# Minibinder substitutions against a Flexistipes AIG2-like protein

The target is the gamma-glutamylcyclotransferase AIG2-like domain-containing protein from Flexistipes.

Target sequence: MGNQRMNFIDKIFFYGSLKSDGPFYSMYAKNVLFKNRAYTYGRMAMYKGTFPALLEDKDSVVYGELITVFNVRDVLLVLDNVEKYLDRVSQTVWVLPSNGDDSANKEPKEVTAWVYIYKGDMSYISYLDMQEWDNKQLKL

Starting minibinder: MTLKELLDKLAPKIEGLKPDQKEAARHGVARVYKFLKADGKTDEEIERAAEEAVDYMVNHLNSQ

All structures and outcomes here come from comparing computer predictions of the interface, not from measurements.

## The surface around target Met27

The first candidate is A24L+H27E, in binder helix 2. Ala24 rests against target Met27, and His27 lies against target Pro23, Phe24 and Leu140. The pair is predicted to bind far worse than the starting design, which remains the parent. No reliable pose emerges. Leucine may crowd a tight space, and glutamate may put a charge among nonpolar side chains, but the two effects cannot be separated.

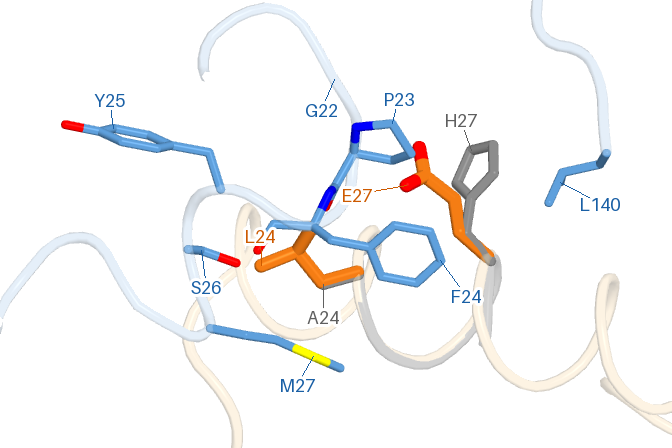
A24L+H27E overlaid on the parent's pose near target Pro23, Phe24, Met27 and Leu140, with old side chains gray, new ones orange and target residues blue. The close-ups each come from a single predicted structure, whose polar contacts are dashed; a bond that most other predictions lack is treated as absent in the text.

L61F changes a leucine in binder helix 3 that touches target Met27. The calculation strongly favors this candidate, and it becomes the parent. Phe61 covers target Ser26 as well as Met27, and binder His60 now also leans on that methionine. Binder Arg31 loses its contact with target Val82, and binder Ala38 its backbone hydrogen bond to target Lys48. Broader packing around the methionine probably outweighs these losses.

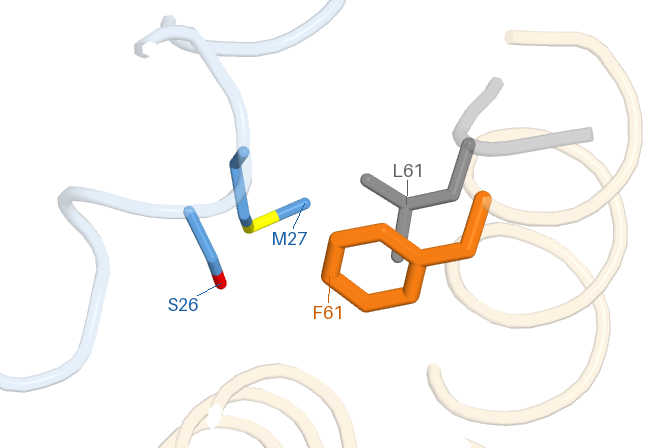
L61F beside target Ser26 and Met27.

## Contacts along binder helices 1 and 2

V32L enlarges a helix 2 valine that only grazes target Tyr85. The result is expected to be a much weaker binder, and its position on the target is uncertain. So light a contact does not explain the loss, though leucine might fit poorly between the binder's helices.

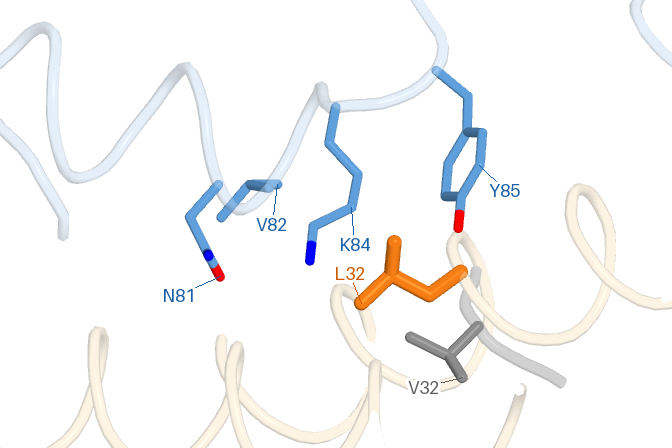
V32L near target Asn81, Val82, Lys84 and Tyr85.

E23A shortens a helix 2 glutamate that has marginal contact with target Pro23. The substitution is predicted to destabilize the complex severely. No dependable pose is found, and the contacts offer no clear cause. A polar side chain may be useful at this edge of the interface.

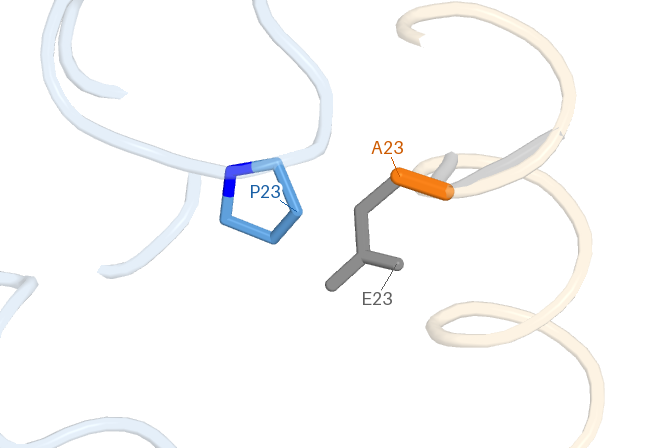
E23A overlaid on the parent's pose beside target Pro23.

In helix 1, L7S replaces a leucine that just brushes target Leu140. This candidate is predicted to bind far worse and cannot be placed with confidence. Since binder Leu7 offers the target so little, its likelier role is to support the binder's hydrophobic core, which a small polar serine would do poorly.

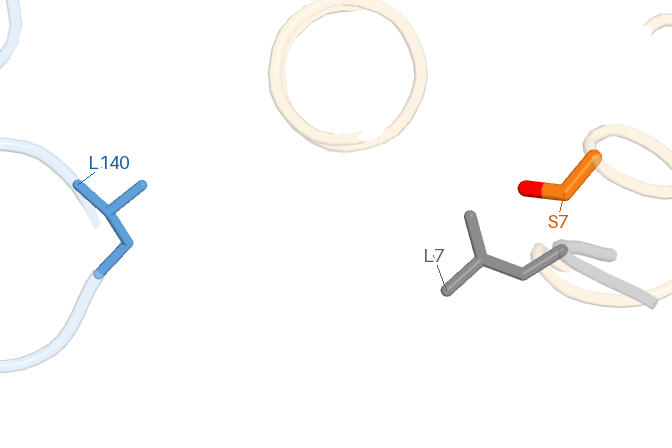
L7S with target Leu140.

F35S removes a helix 2 aromatic ring that sits against target Tyr47 and Tyr85. It is heavily disfavored by the calculation. The binder has no well-defined pose. Lost packing against the tyrosines may matter in this parent, although one substitution cannot show whether the ring is needed or serine, a poor helix former, is unsuitable.

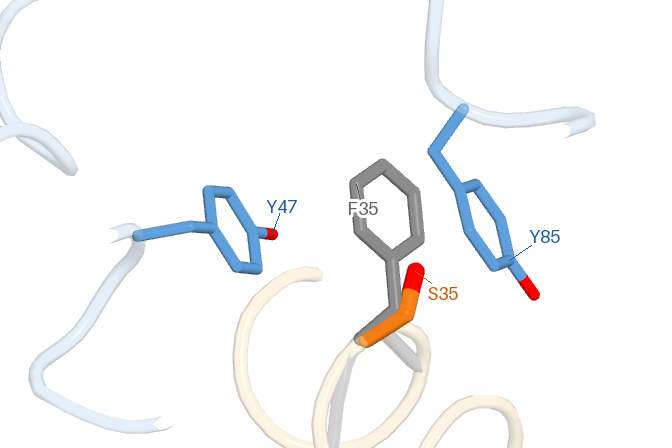
F35S overlaid on the parent's pose near target Tyr47 and Tyr85.

D39E lengthens an acidic side chain at the end of helix 2, where Asp39 skims target Tyr124. Predicted binding is essentially unchanged, so the parent stays. Glu39 only brushes target Tyr47 and Tyr124, suggesting that the same charge on a longer arm finds no useful partner.

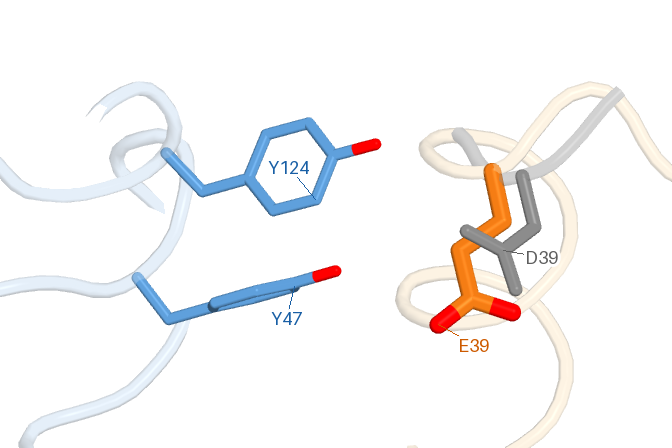
D39E near target Tyr47 and Tyr124.

L3W+L7E alters two helix 1 leucines: Leu3 presses against target Leu140, while Leu7 scarcely reaches it. A much weaker binder is expected. Neither new residue holds a steady target contact, and the pose shifts. Binder Val32, Ala38 and Glu52 gain contacts with target Val82, Lys48 and Lys84, respectively, while binder Asp20 and Ala24 let go of target Ser26 and Phe24. As with L7S, a polar residue at position 7 may disturb the core, though the tryptophan could also contribute.

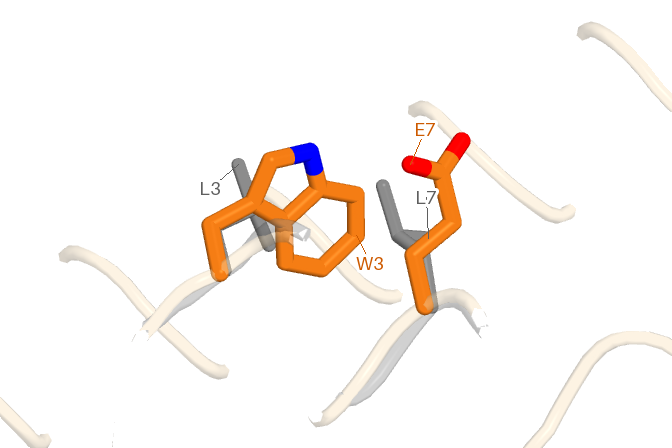
L3W+L7E with the parent binder overlaid on the new pose and no target residue close enough to draw.

E23N+K34H changes both ends of the helix 2 contact face. Glu23 grazes target Pro23, while Lys34 lies on target Thr50 and hydrogen-bonds to the backbone of target Leu140. The pair is predicted to bind better, and both substitutions are carried forward. Asn23 still hardly touches the proline, His34 keeps the threonine contact without the hydrogen bond, and binder Ala38 now meets target Tyr124. A compact ring may suit position 34, but this candidate alone cannot assign the credit.

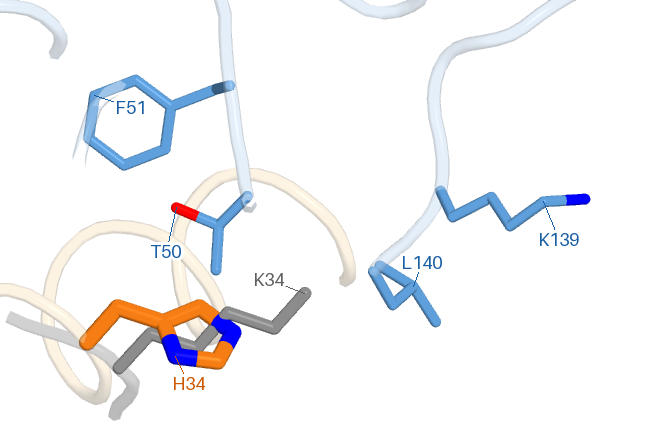
K34H with target Thr50, Phe51, Lys139 and Leu140.

## Helix 3 and the start of helix 2

A53Q replaces a helix 3 alanine that has no consistent contact with the target. It is predicted to stabilize the complex and joins the parent. Gln53 hydrogen-bonds to target Asn81 and Lys84, so the gain probably comes from an amide reaching polar partners that alanine cannot. Elsewhere, binder His34 and Met57 pick up target Phe51 and Phe24, respectively, while binder Leu36 and Tyr56 lose target Tyr85 and Val78.

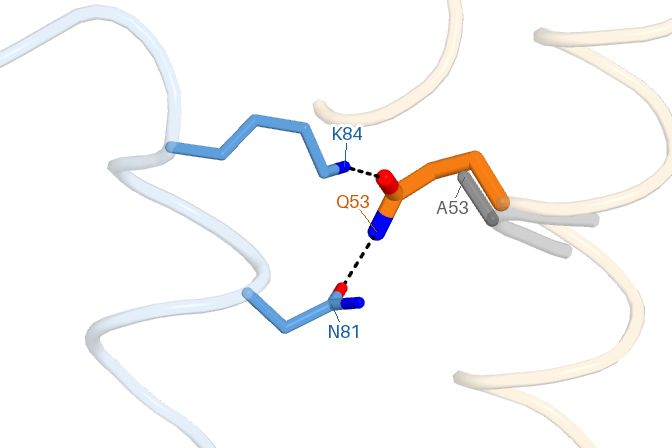
A53Q beside target Asn81 and Lys84.

A24M puts a long side chain on helix 2 where, in this parent, Ala24 touches target Phe24. The calculation strongly disfavors it. Binder Met24 reaches target Pro23, Phe24 and Met27, so wider contact does not ensure a better fit. Together with the candidate containing A24L, this suggests that a small residue lets the helix sit close to the target.

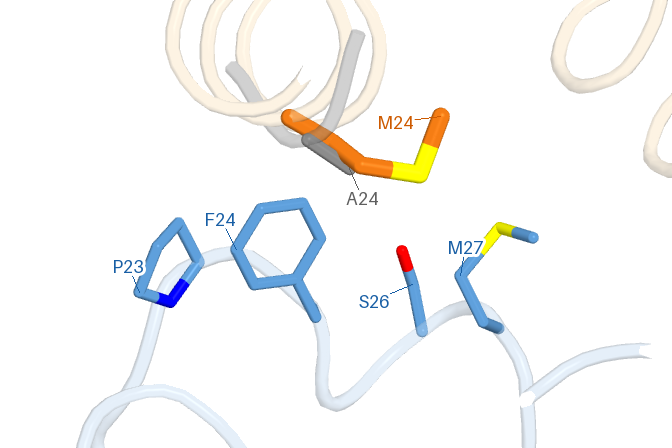
A24M among target Pro23, Phe24, Ser26 and Met27.

Q64Y changes the binder's last residue, which lies beyond helix 3 against target Lys30. The candidate is expected to bind about as well as the parent and is not kept. Tyr64 lies against target Met27, Tyr28 and Lys30, with hydrogen bonds to the target backbone from Tyr28 to Asn31 and to the Asn31 side chain. These contacts may add little because a chain end is mobile and costly to hold still.

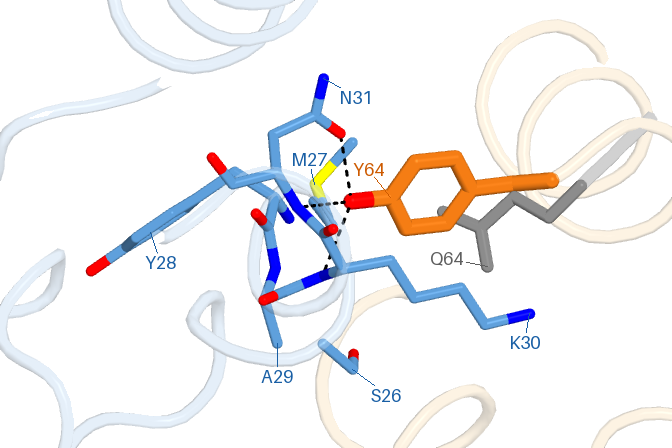
Q64Y alongside the target stretch from Ser26 to Asn31.

D20E extends an aspartate at the start of helix 2 that lightly touches target Pro23 and Ser26. The calculation shows no real preference, and Asp20 is retained. Glu20 makes the same faint contacts, probably leaving either acid mostly in solvent.

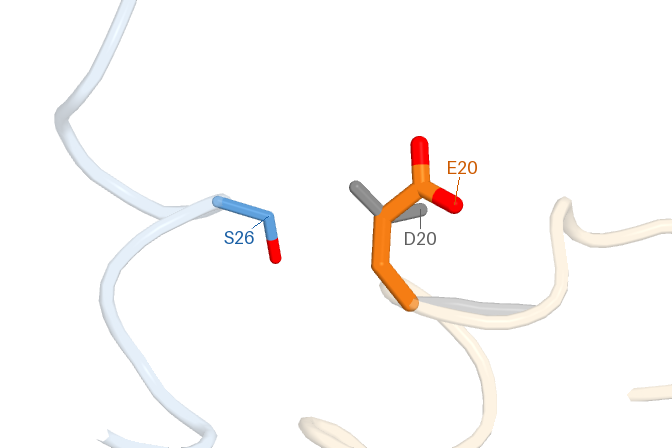
D20E beside target Ser26.

N23E restores the original glutamate where binder Asn23 brushes target Pro23. Predicted binding holds level, and the parent keeps asparagine. Glu23 touches the proline just as lightly. The two polar residues appear interchangeable here, which points to K34H as the likely source of the gain from E23N+K34H.

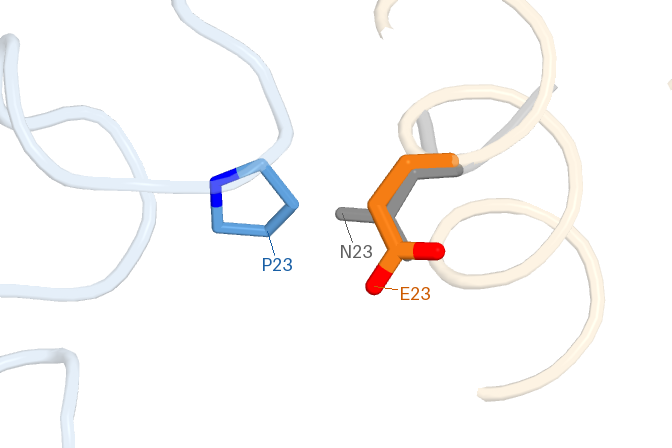
N23E next to target Pro23.

## The aromatic surface around target Phe24, Phe51 and Tyr85

R31H+Y56F spans helices 2 and 3. Binder Arg31 lies across target Phe24 and Phe51, hydrogen-bonds to target Ser17 and forms a salt bridge with target Glu83; binder Tyr56 rests on target Asn81. The pair is predicted neither to stabilize nor to destabilize the complex, and is set aside. His31 keeps both phenylalanine contacts and trades the polar ones for a hydrogen bond to the backbone of target Val82. Phe56 touches target Val78 and Asn81. Preserved packing may be enough at both sites.

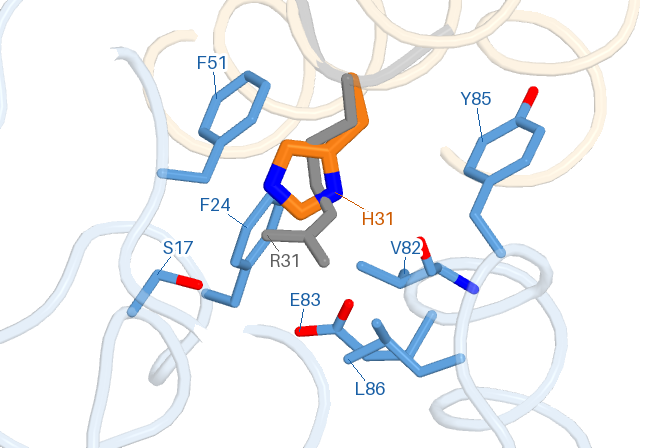
R31H with target Ser17, Phe24, Phe51, Val82 and Glu83.

H27Y+F35N replaces two rings on helix 2. His27 contacts target Pro23, Phe24, Leu138 and Leu140, and Phe35 contacts target Tyr47, Phe51 and Tyr85. This candidate is expected to be a comparable binder, leaving the parent in place. Tyr27 keeps the histidine's partners, as a similarly flat side chain might. Asn35 hydrogen-bonds to target Tyr47 and Lys48 and still touches Tyr85, so polar contacts may offset the missing ring.

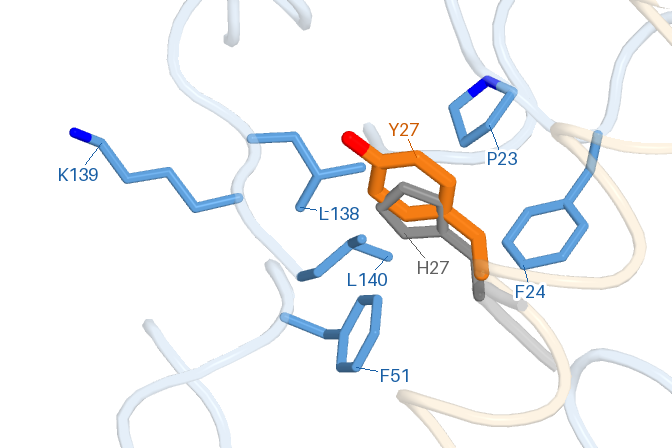
H27Y among target Pro23, Phe24, Leu138 and Leu140.

F35A trims that same binder phenylalanine, which faces target Tyr47, Phe51 and Tyr85, to a methyl group. It is predicted to bind about as well as the parent and is not adopted. Ala35 still touches target Tyr85, and its backbone hydrogen-bonds to target Lys48. Binder Asp39 gains a salt bridge to that lysine and a hydrogen bond to target Tyr124, which may compensate. The ring is thus dispensable in this parent. The contrast with F35S could reflect alanine's greater helix preference, or support from the substitutions adopted since.

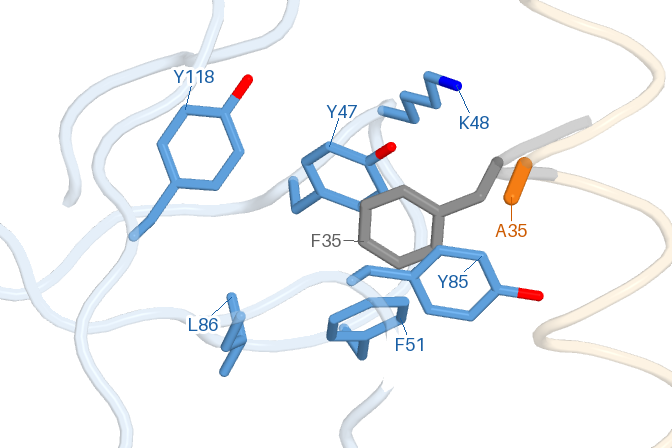
F35A near target Tyr47, Lys48, Phe51 and Tyr85.

R31I puts a nonpolar residue in place of the binder arginine that bonds to target Ser17 and Glu83 and covers target Phe24 and Phe51. The calculation rates it about equal to the parent, so Arg31 stays. Ile31 has neither polar bond but nestles against target Phe24, Phe51 and Tyr85. Arginine, histidine and isoleucine all touch the two phenylalanines, suggesting that packing matters more here than charge.

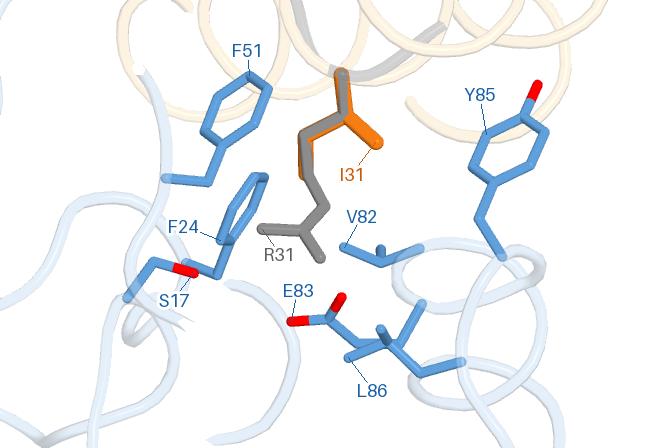
R31I with target Ser17, Phe24, Phe51, Glu83 and Tyr85.

A24R+M57I changes residues on helices 2 and 3 that share a patch: Ala24 touches target Phe24, and Met57 touches target Phe24 and Met27. The pair is predicted to destabilize the complex greatly and is dropped. No trustworthy pose results. Arginine fits the pattern of poorly tolerated bulk at binder position 24, although the branched isoleucine may also disrupt packing.

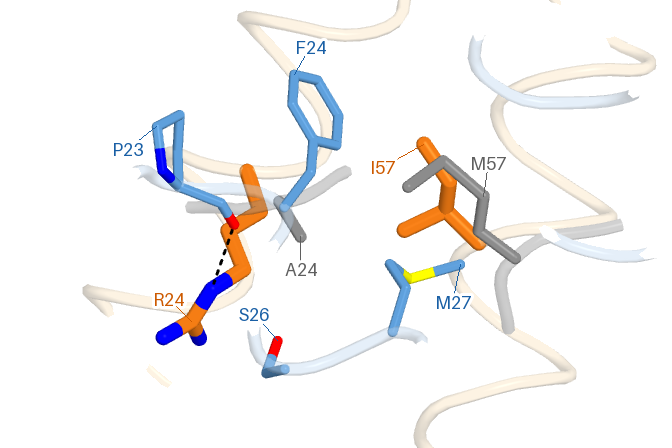
A24R+M57I near target Pro23, Phe24, Ser26 and Met27.

## The whole interface

The best design carries E23N+K34H+A53Q+L61F. It has a confidently modelled interface and is predicted to bind far better than the starting minibinder.

Final sequence: MTLKELLDKLAPKIEGLKPDQKNAARHGVARVYHFLKADGKTDEEIERAAEEQVDYMVNHFNSQ

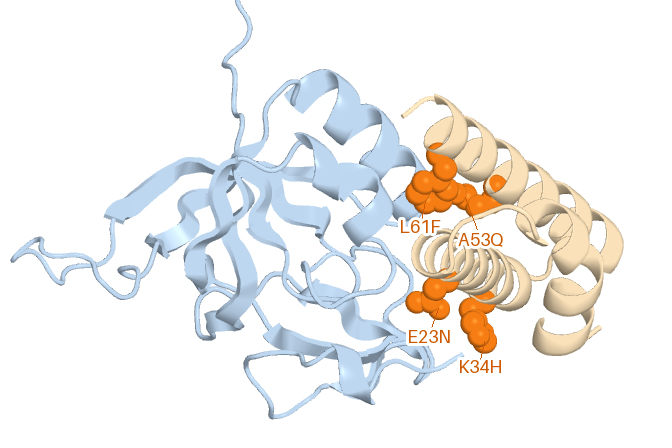
The final complex, with the target pale blue, the binder pale orange and the side chains that differ from the start as orange spheres.

The predictions favor a binder that covers the target's nonpolar side chains with helices 2 and 3. The clearest gains come from phenylalanine at binder position 61, against target Ser26 and Met27, and glutamine at position 53, within hydrogen-bonding reach of target Asn81 and Lys84. Histidine at position 34, beside target Thr50 and Phe51, probably helps too.

The middle of helix 2 allows more choice. Binder position 27 accepts a histidine or tyrosine ring against target Pro23, Phe24, Leu138 and Leu140. Position 31 accepts charged or uncharged side chains that reach target Phe24 and Phe51. Phenylalanine is the safest choice at position 35, since smaller residues are tolerated in the final parent but serine is strongly disfavored in an earlier one.

The calculations also favor keeping binder Ala24 small, Leu7 hydrophobic, position 23 polar and position 32 as valine. Bulk at position 24 and polarity at position 7 are the most consistent things to avoid. Longer acids at positions 20 and 39, or a tyrosine at the binder's tail, bring no predicted benefit.